Student: The target is a pentapeptide repeat-containing protein from Bacteroidota.

Target sequence: MTSIYDTGFRNAAFKNCKILGVDFTRCNKYMFSFSFDNCIMDYCTFYGTKLKKTKFLQCSLKEVDFSETDLTSALFTKSDLTGAVFSKTLLEKADFKSATNISIDPEFNTLKKAKFSAFQLEGLLLKYQLDIQYDN

Starting minibinder: GKYYALVLPEPEDENTIRRALLTKKKAHYFEFKNGKVKEKIYTPKEALEKFKPIGLLRMSRKNYEEVLKNARKGRINPYANAEAITPEEFLKE

A model of the two together, with the target as the first chain:
Amino acid sequence: MTSIYDTGFRNAAFKNCKILGVDFTRCNKYMFSFSFDNCIMDYCTFYGTKLKKTKFLQCSLKEVDFSETDLTSALFTKSDLTGAVFSKTLLEKADFKSATNISIDPEFNTLKKAKFSAFQLEGLLLKYQLDIQYDN
Amino acid sequence: GKYYALVLPEPEDENTIRRALLTKKKAHYFEFKNGKVKEKIYTPKEALEKFKPIGLLRMSRKNYEEVLKNARKGRINPYANAEAITPEEFLKE
Repeated sequence: MTSIYDTGFRNAAFKNCKILGVDFTRCNKYMFSFSFDNCIMDYCTFYGTKLKKTKFLQCSLKEVDFSETDLTSALFTKSDLTGAVFSKTLLEKADFKSATNISIDPEFNTLKKAKFSAFQLEGLLLKYQLDIQYDN
Repeated sequence: GKYYALVLPEPEDENTIRRALLTKKKAHYFEFKNGKVKEKIYTPKEALEKFKPIGLLRMSRKNYEEVLKNARKGRINPYANAEAITPEEFLKE
């Protein structure tokens, strides 16, 4: 993997970085994607960007703004989404199976074929303030 | 020494990737297109004004040198072990 042309990479890749409160809204207008591995990205905004197939691997994404973001087929593997905002977000096939602390309103987001573990489903219902009791 | 990268907005040409690496004295700007790389040199002030980055990354010397070496060979490797700072913080350092 010696040249960008041969690999087809268009990624900006970050590994073990501290990226607090960065405004990415001027980025990713085309077919580019990002890759974030073990990054602390709290308080960033991706409002209105195209992040198809973007990988957030083992990231802290606390209070990140993903409103109006295209996250089709994005990965949130082992990432903490505490307080992350999803409003009018495209999440078709997005993978949340190992993400934590999701809060996503299905009425305002596109979730066709999005992947969840069963333990995360209450994160789709938080606005209803349900009194959820689990049987042992 | 102190070593930095610019986090740049995407260029208008979707087939072009840009990277910029800085010290307090010099900025190395790279464009990658069609398997080729071109390098231009700016002062840090010129680079900040021209490219209007969304942020800067403070980097280790090791990662800075690795990214610089790879860019000159037309290769893109990850930014590693870096911390985002504002242009204002950069100017104070």

Every structure and outcome here comes from computer prediction, with nothing measured in an assay.

The first candidate is P11M/R75N/A80W/N81L. Binder Pro11 grazes target Tyr30, Arg75 has no stable partner, Ala80 grazes target Lys15 and Cys17, and Asn81 pairs its backbone with target Lys15 and Asn16. What does this do to predicted affinity?

Tutor: It reduces it sharply, leaving no reliable bound arrangement. The new side chains at 80 and 81 may disturb strand pairing, but no single substitution can be blamed. The starting design remains our template, the best so far.

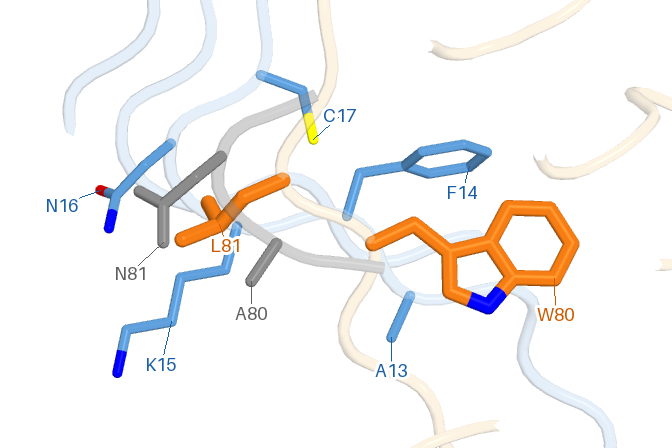
A80W/N81L laid onto the earlier pose near target Lys15, Asn16 and Cys17, with old side chains gray, new ones orange and target residues blue. Dashes in these pictures mark polar contacts in a single prediction; the discussion ignores those that don't recur across predictions.

Student: Binder Ile17, in a loop, rests against target Arg10 and Phe32. If we swap in I17P, does the modelled hold change?

Tutor: Yes, it improves, and I17P enters the template. Pro17 has no lasting contact, while binder Glu10 trades target Phe32 for Lys29. Proline restricts the backbone, so it may favor a useful loop shape.

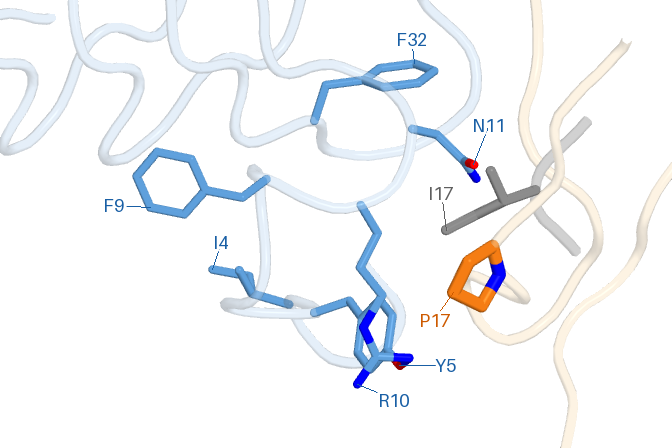
I17P with target Phe9, Arg10 and Phe32.

Student: Binder Leu57, on a strand, leans on target Phe14. Does L57I weaken or strengthen the predicted association?

Tutor: It weakens it. Ile57 still meets Phe14, and binder Glu14 gains a hydrogen bond to target Arg10, so the contacts don't explain the loss. Perhaps this spot suits leucine's particular shape.

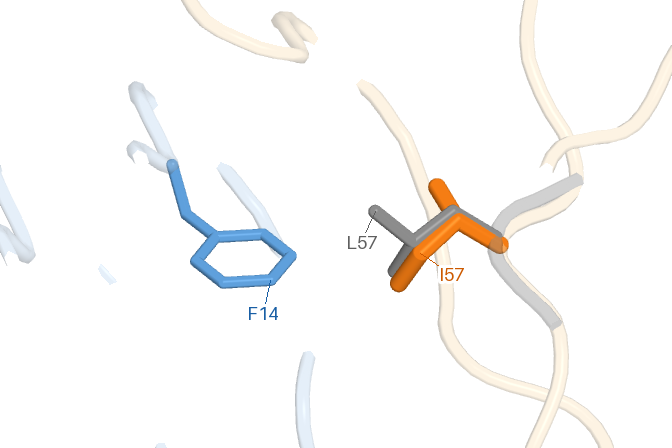
L57I beside target Phe14.

Student: Assume P11M/P17H/A80V/N81H is introduced. Binder Pro11 now lies against target Tyr30 and Phe32, Pro17 has no regular partner, and Ala80 and Asn81 sit as before. Is binding predicted to drop?

Tutor: Yes. Met11 loses the aromatic contacts, His17 grazes target Ile4, and Val80 touches what alanine did. His81 keeps the backbone pairing with target Lys15 but only rests against Asn16. Either loss could matter, as could removing Pro17.

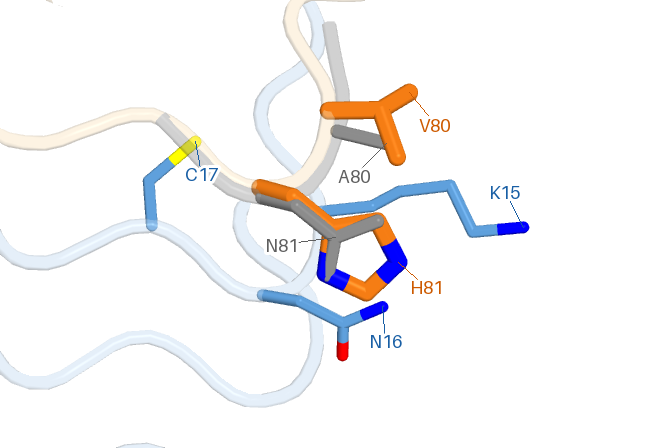
N81H/A80V near target Lys15, Asn16 and Cys17.

Student: Binder Ala82 pairs its backbone with target Lys18. What does A82L do to computed affinity?

Tutor: It cuts it severely, and no dependable complex emerges. Probably the paired strands leave too little room for a large side chain here.

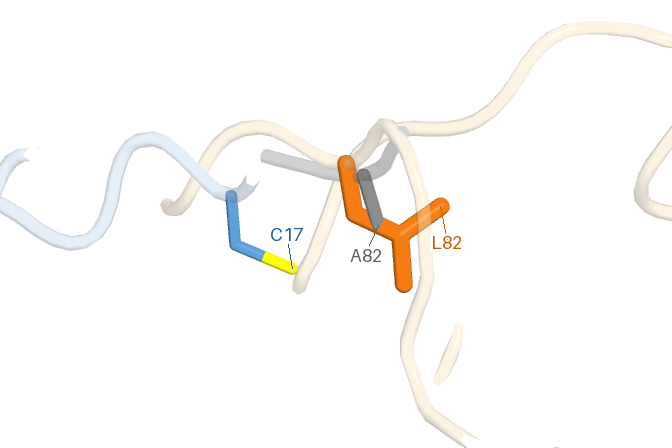
A82L near target Cys17.

Student: Binder Ala84 also pairs with target Lys18, and touches Ile19. With A84L, is the predicted hold any different?

Tutor: Yes, it is far weaker. Leu84 keeps those contacts and reaches target Val22, but binder Asn81 loses its backbone bond to target Asn16. The branched side chain may gain its contact by straining the strand pairing.

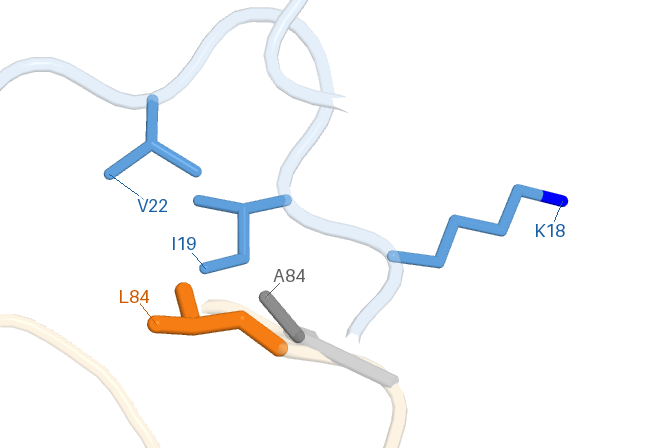
A84L with target Lys18, Ile19 and Val22.

Student: Binder Asn15 and Arg19 have no consistent partners, and Ala84 still meets target Lys18 and Ile19. Does N15G/R19F/A84F weaken or strengthen the modelled association?

Tutor: It weakens it. Gly15 hydrogen-bonds through its backbone to target Arg10, Phe19 meets target Phe9, and Phe84 reaches Val22. But the binder shifts, losing the links from its Pro53, Ile54 and Asn81 to target Arg26, Phe24 and Asn16, respectively. The new contacts apparently fail to compensate.

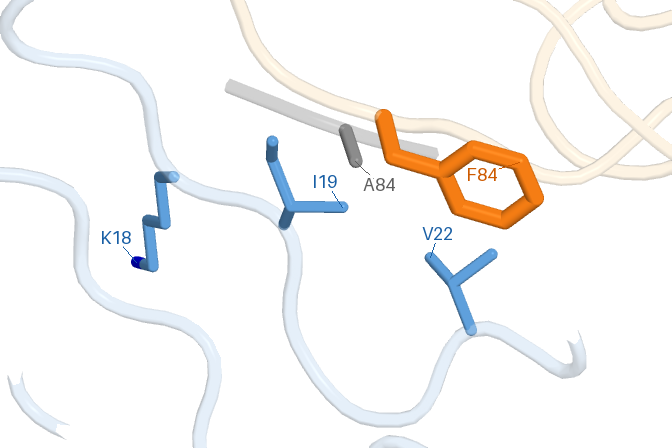
A84F with target Lys18, Ile19 and Val22.

Student: Suppose R19M comes alone, replacing that same unpartnered arginine on a binder strand. Is binding predicted to fall?

Tutor: Yes. Met19 finds no regular partner either, so the contacts offer no explanation. Arginine's charge or hydrogen-bonding ability may matter.

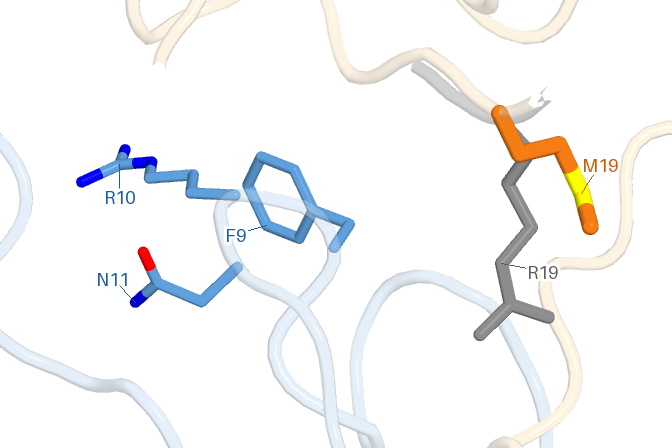
R19M near target Phe9, Arg10 and Asn11.

Student: Back at binder Leu57, against target Phe14, what does L57Y do to expected affinity?

Tutor: It reduces it greatly, with no trustworthy pose. Since isoleucine also does worse, I infer a snug site that tolerates neither different branching nor a large ring.

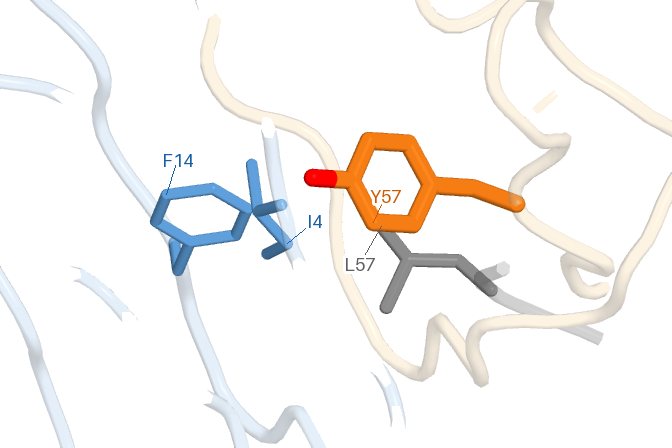
L57Y near target Ile4 and Phe14.

Student: Binder Asn15 sits in a loop without a firm contact. If we swap in N15D, does the predicted hold change?

Tutor: Yes, it loosens. Asp15 touches target Phe9, while binder Glu10 loses target Lys29. A negative charge may sit poorly beside an aromatic ring, or may unsettle the loop.

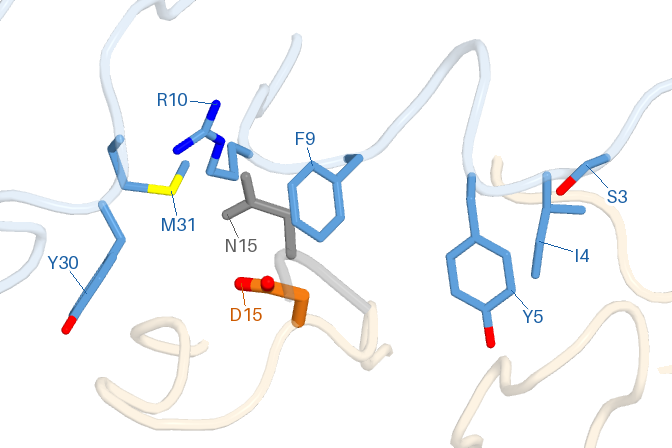
N15D with target Ile4, Phe9 and Arg10.

Student: Binder Ile76, in another loop, just brushes target Phe9. Does I76Q weaken or strengthen the computed association?

Tutor: It strengthens it, so the template takes I76Q. Gln76 brushes target Arg10, and binder Glu10 regains target Phe32. A polar side chain may suit this edge better, though such light contact is thin evidence.

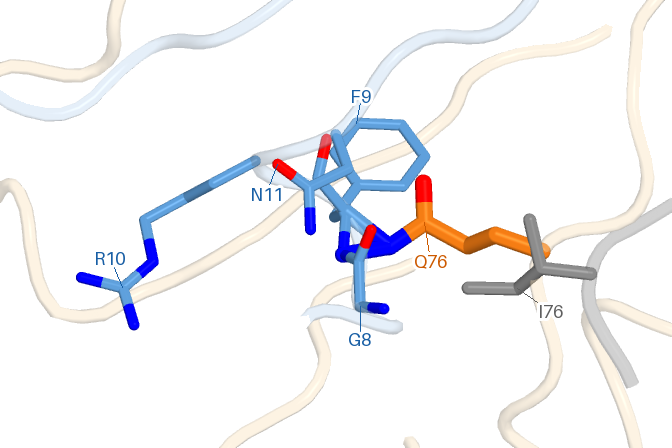
I76Q near target Gly8, Phe9, Arg10 and Asn11.

Student: Binder Asn81 now pairs its backbone with target Lys15 and hydrogen-bonds to Asn16. Assuming N81V, is binding predicted to drop?

Tutor: Yes, steeply, and no credible complex remains. Valine's side chain cannot hydrogen-bond and branches close to the backbone. The leucine and histidine candidates also fare badly, though with other changes, so asparagine's compact amide probably matters.

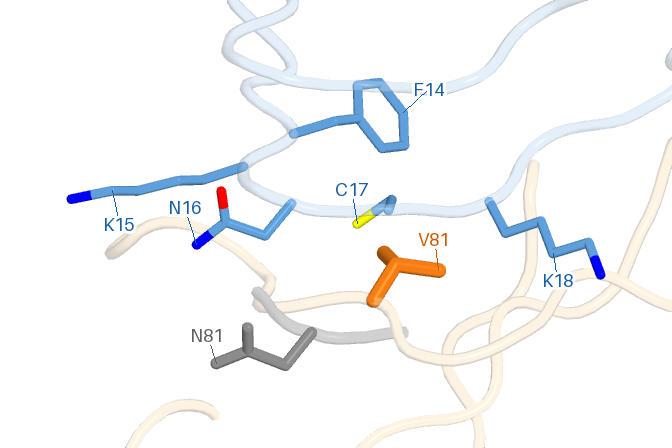
N81V laid onto the earlier pose near target Lys15, Asn16 and Cys17.

Student: Binder Pro17 grazes target Arg10, while Arg18 and Arg19 lack stable partners. What does P17S/R18K/R19F do to predicted affinity?

Tutor: It lowers it. Ser17 grazes target Thr7 and Arg10, Lys18 grazes Phe9, and Phe19 finds no partner. Binder Glu14 and Ile54 gain contacts, but Asn81 loses its hydrogen bond to target Asn16. Removing Pro17 or Arg19 could each contribute.

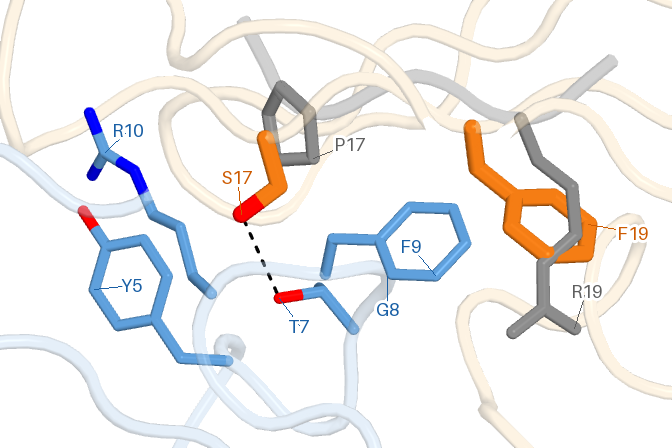
P17S/R19F near target Thr7, Phe9 and Arg10.

Student: Binder Leu21 has no regular contact, Ala80 skims target Lys15 and Cys17, and Ala84 meets Lys18 and Ile19. With L21V/A80E/A84M, does the modelled hold differ?

Tutor: Yes, it improves, and all three join the template. Val21 and Glu80 behave like their predecessors, while Met84 adds target Val22. Binder Glu10, Glu14 and Phe30 gain links to target Arg26, Arg10 and Phe9, respectively. Glu80 might complement the positive Lys15, but this candidate cannot apportion credit.

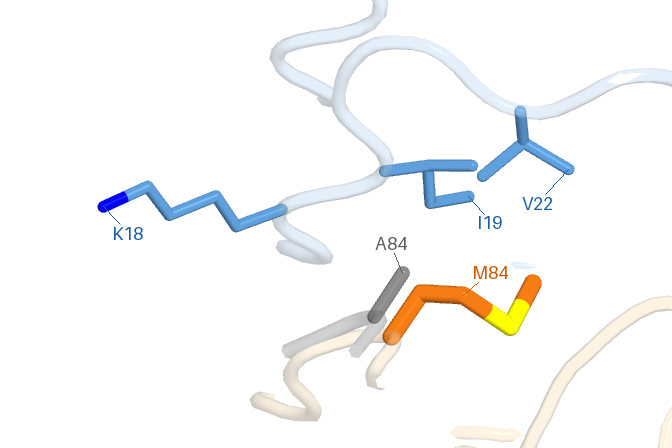
A84M with target Lys18, Ile19 and Val22.

Student: Binder Pro17 now rests on target Phe9 and Arg10. Tyr79 pairs with target Ala13 and Lys15 and touches Phe14, while Met84 meets Lys18, Ile19 and Val22. Does P17A/Y79H/M84L weaken or strengthen the predicted association?

Tutor: It weakens it greatly. Ala17 loses its contacts, His79 adds a hydrogen bond to target Asn11's backbone, and Leu84 keeps methionine's partners. The binder shifts, and its Pro9 and Glu10 lose target Arg26. Leu84 is a suspect given its earlier result, but is not isolated here.

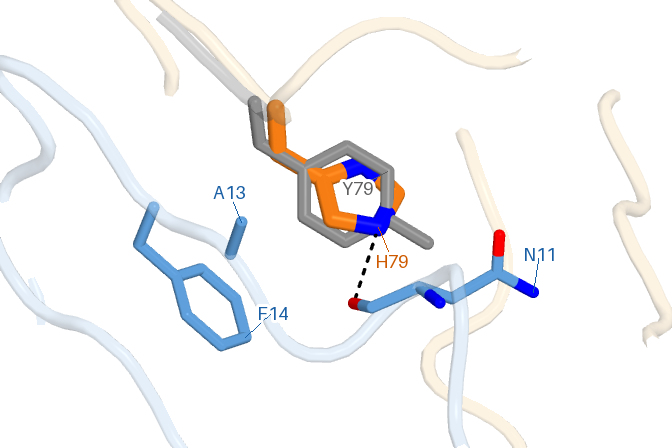
Y79H with target Asn11, Ala13 and Phe14.

Student: Assume M84A alone, removing the methionine that touches target Ile19 and Val22. Is binding predicted to drop?

Tutor: No, it stays about level, and the template keeps Met84. Ala84 retains Lys18 and Ile19 but loses Val22, and binder Asn81 loses a hydrogen bond to target Asn16. Reaching Val22 seems dispensable, so the earlier gain probably owes more to L21V, A80E or both.

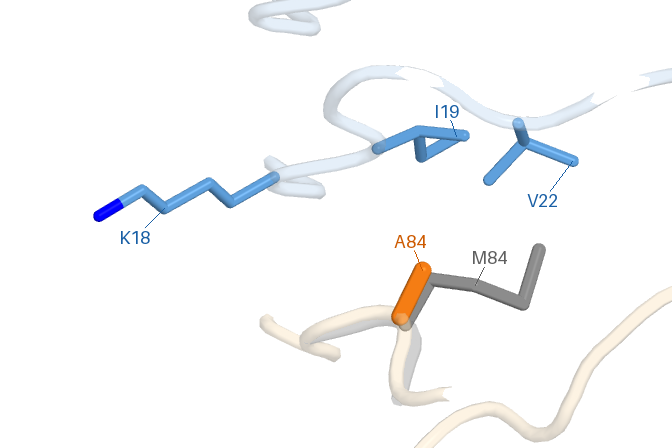
M84A with target Lys18, Ile19 and Val22.

Student: Binder Lys26, on a strand, makes no sustained target contact. What does K26G do to computed affinity?

Tutor: It reduces it. Gly26 has no partner either, but binder Pro53 loses its backbone hydrogen bond to target Arg26. Glycine often destabilizes strands, so the effect may pass through the binder's fold.

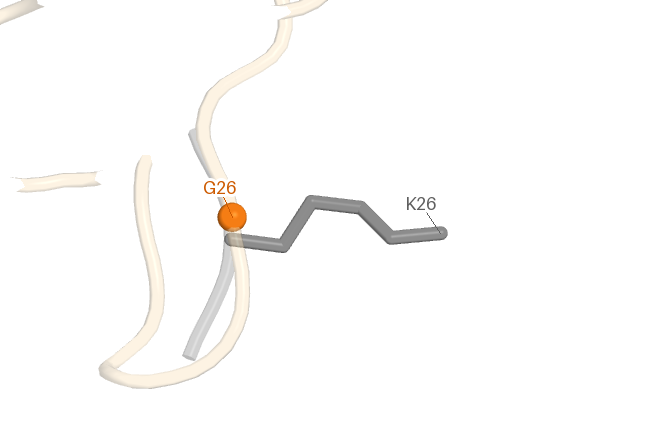
K26G, with no target residue close enough to be drawn.

Student: Binder Phe32 lies against target Phe9. If we swap in F32N, does the predicted hold change?

Tutor: Not really, and Phe32 stays. Asn32 still touches Phe9, which suggests this contact does not require an aromatic ring.

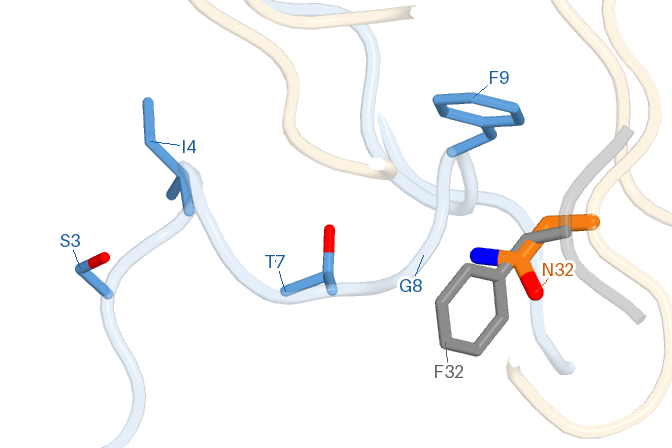
F32N near target Ile4, Thr7 and Phe9.

Student: Binder Glu10 pairs its backbone with target Arg26, hydrogen-bonds to the backbone of Lys29, Tyr30 and Met31, and touches Phe32. Thr16 grazes target Arg10, while Tyr64 and Asn77 lack stable partners. Does E10D/T16V/Y64F/N77A weaken or strengthen the modelled association?

Tutor: It strengthens it, and all four are kept. Asp10 retains the Arg26 pairing, nestles along target Cys27 to Tyr30, and hydrogen-bonds to the backbone of Asn28 and Lys29. Val16, Phe64 and Ala77 make no lasting contact, and binder Gln76 loses a hydrogen bond to target Asn11. The shorter acid may fit this loop better, but the other substitutions could help indirectly.

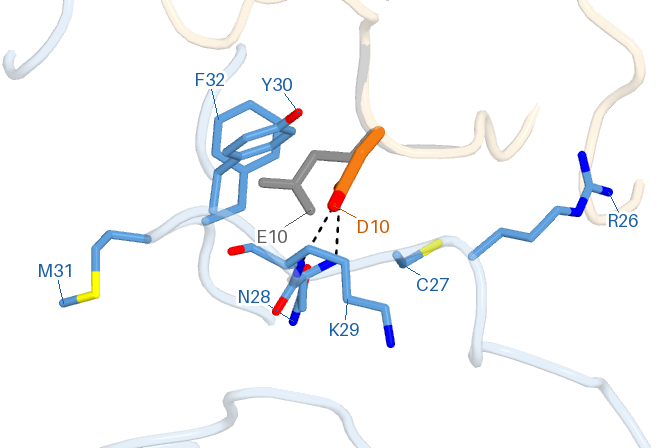
E10D beside the target loop from Arg26 to Phe32.

Student: Which design comes out best overall?

Tutor: That last candidate, which carries E10D/T16V/I17P/L21V/Y64F/I76Q/N77A/A80E/A84M. It is predicted to bind far better than the starting design, with a confidently modelled interface.

Final sequence: GKYYALVLPDPEDENVPRRAVLTKKKAHYFEFKNGKVKEKIYTPKEALEKFKPIGLLRMSRKNFEEVLKNARKGRQAPYENAEMITPEEFLKE

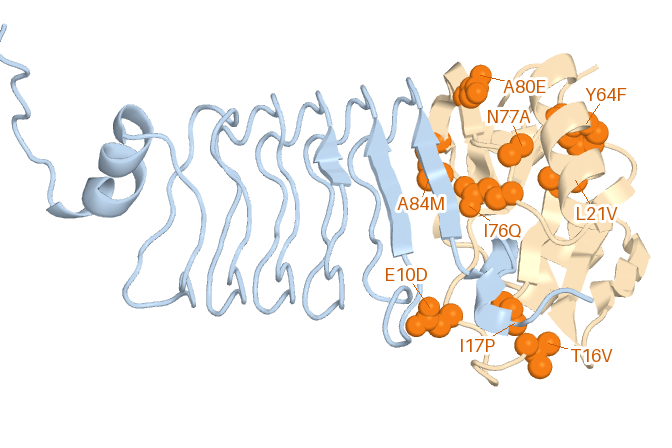
The whole final complex, with the target pale blue, the binder pale orange and side chains that differ from the start as orange spheres.

Student: What does this target want from a binder?

Tutor: The predictions favor a binder strand, residues 79 to 84, whose backbone pairs with the target between Ala13 and Lys18. They favor asparagine at 81, alanine at 82, and either alanine or flexible methionine at 84. Beside that strand, target Phe14 is met by binder Tyr79 and Leu57, with leucine preferred over both alternatives tried at 57.

At the target loop beginning with Arg26, they favor backbone bonds from binder positions 10, 52 and 53, and an acid at 10, although aspartate's advantage is never isolated.

Around target Gly8 to Asn11, they favor proline at binder 17, polar glutamine at 76 and arginine at 19, which in the final model hydrogen-bonds to the backbone of Gly8 and Asn11. Binder Phe30 and Phe32 lie against target Phe9, though asparagine serves about as well at 32.

They argue against leucine at binder 82 or 84, valine at 81, isoleucine or tyrosine at 57, methionine at 19, aspartate at 15 and glycine at 26. Overall, they favor preserving the backbone pairing over adding hydrophobic bulk.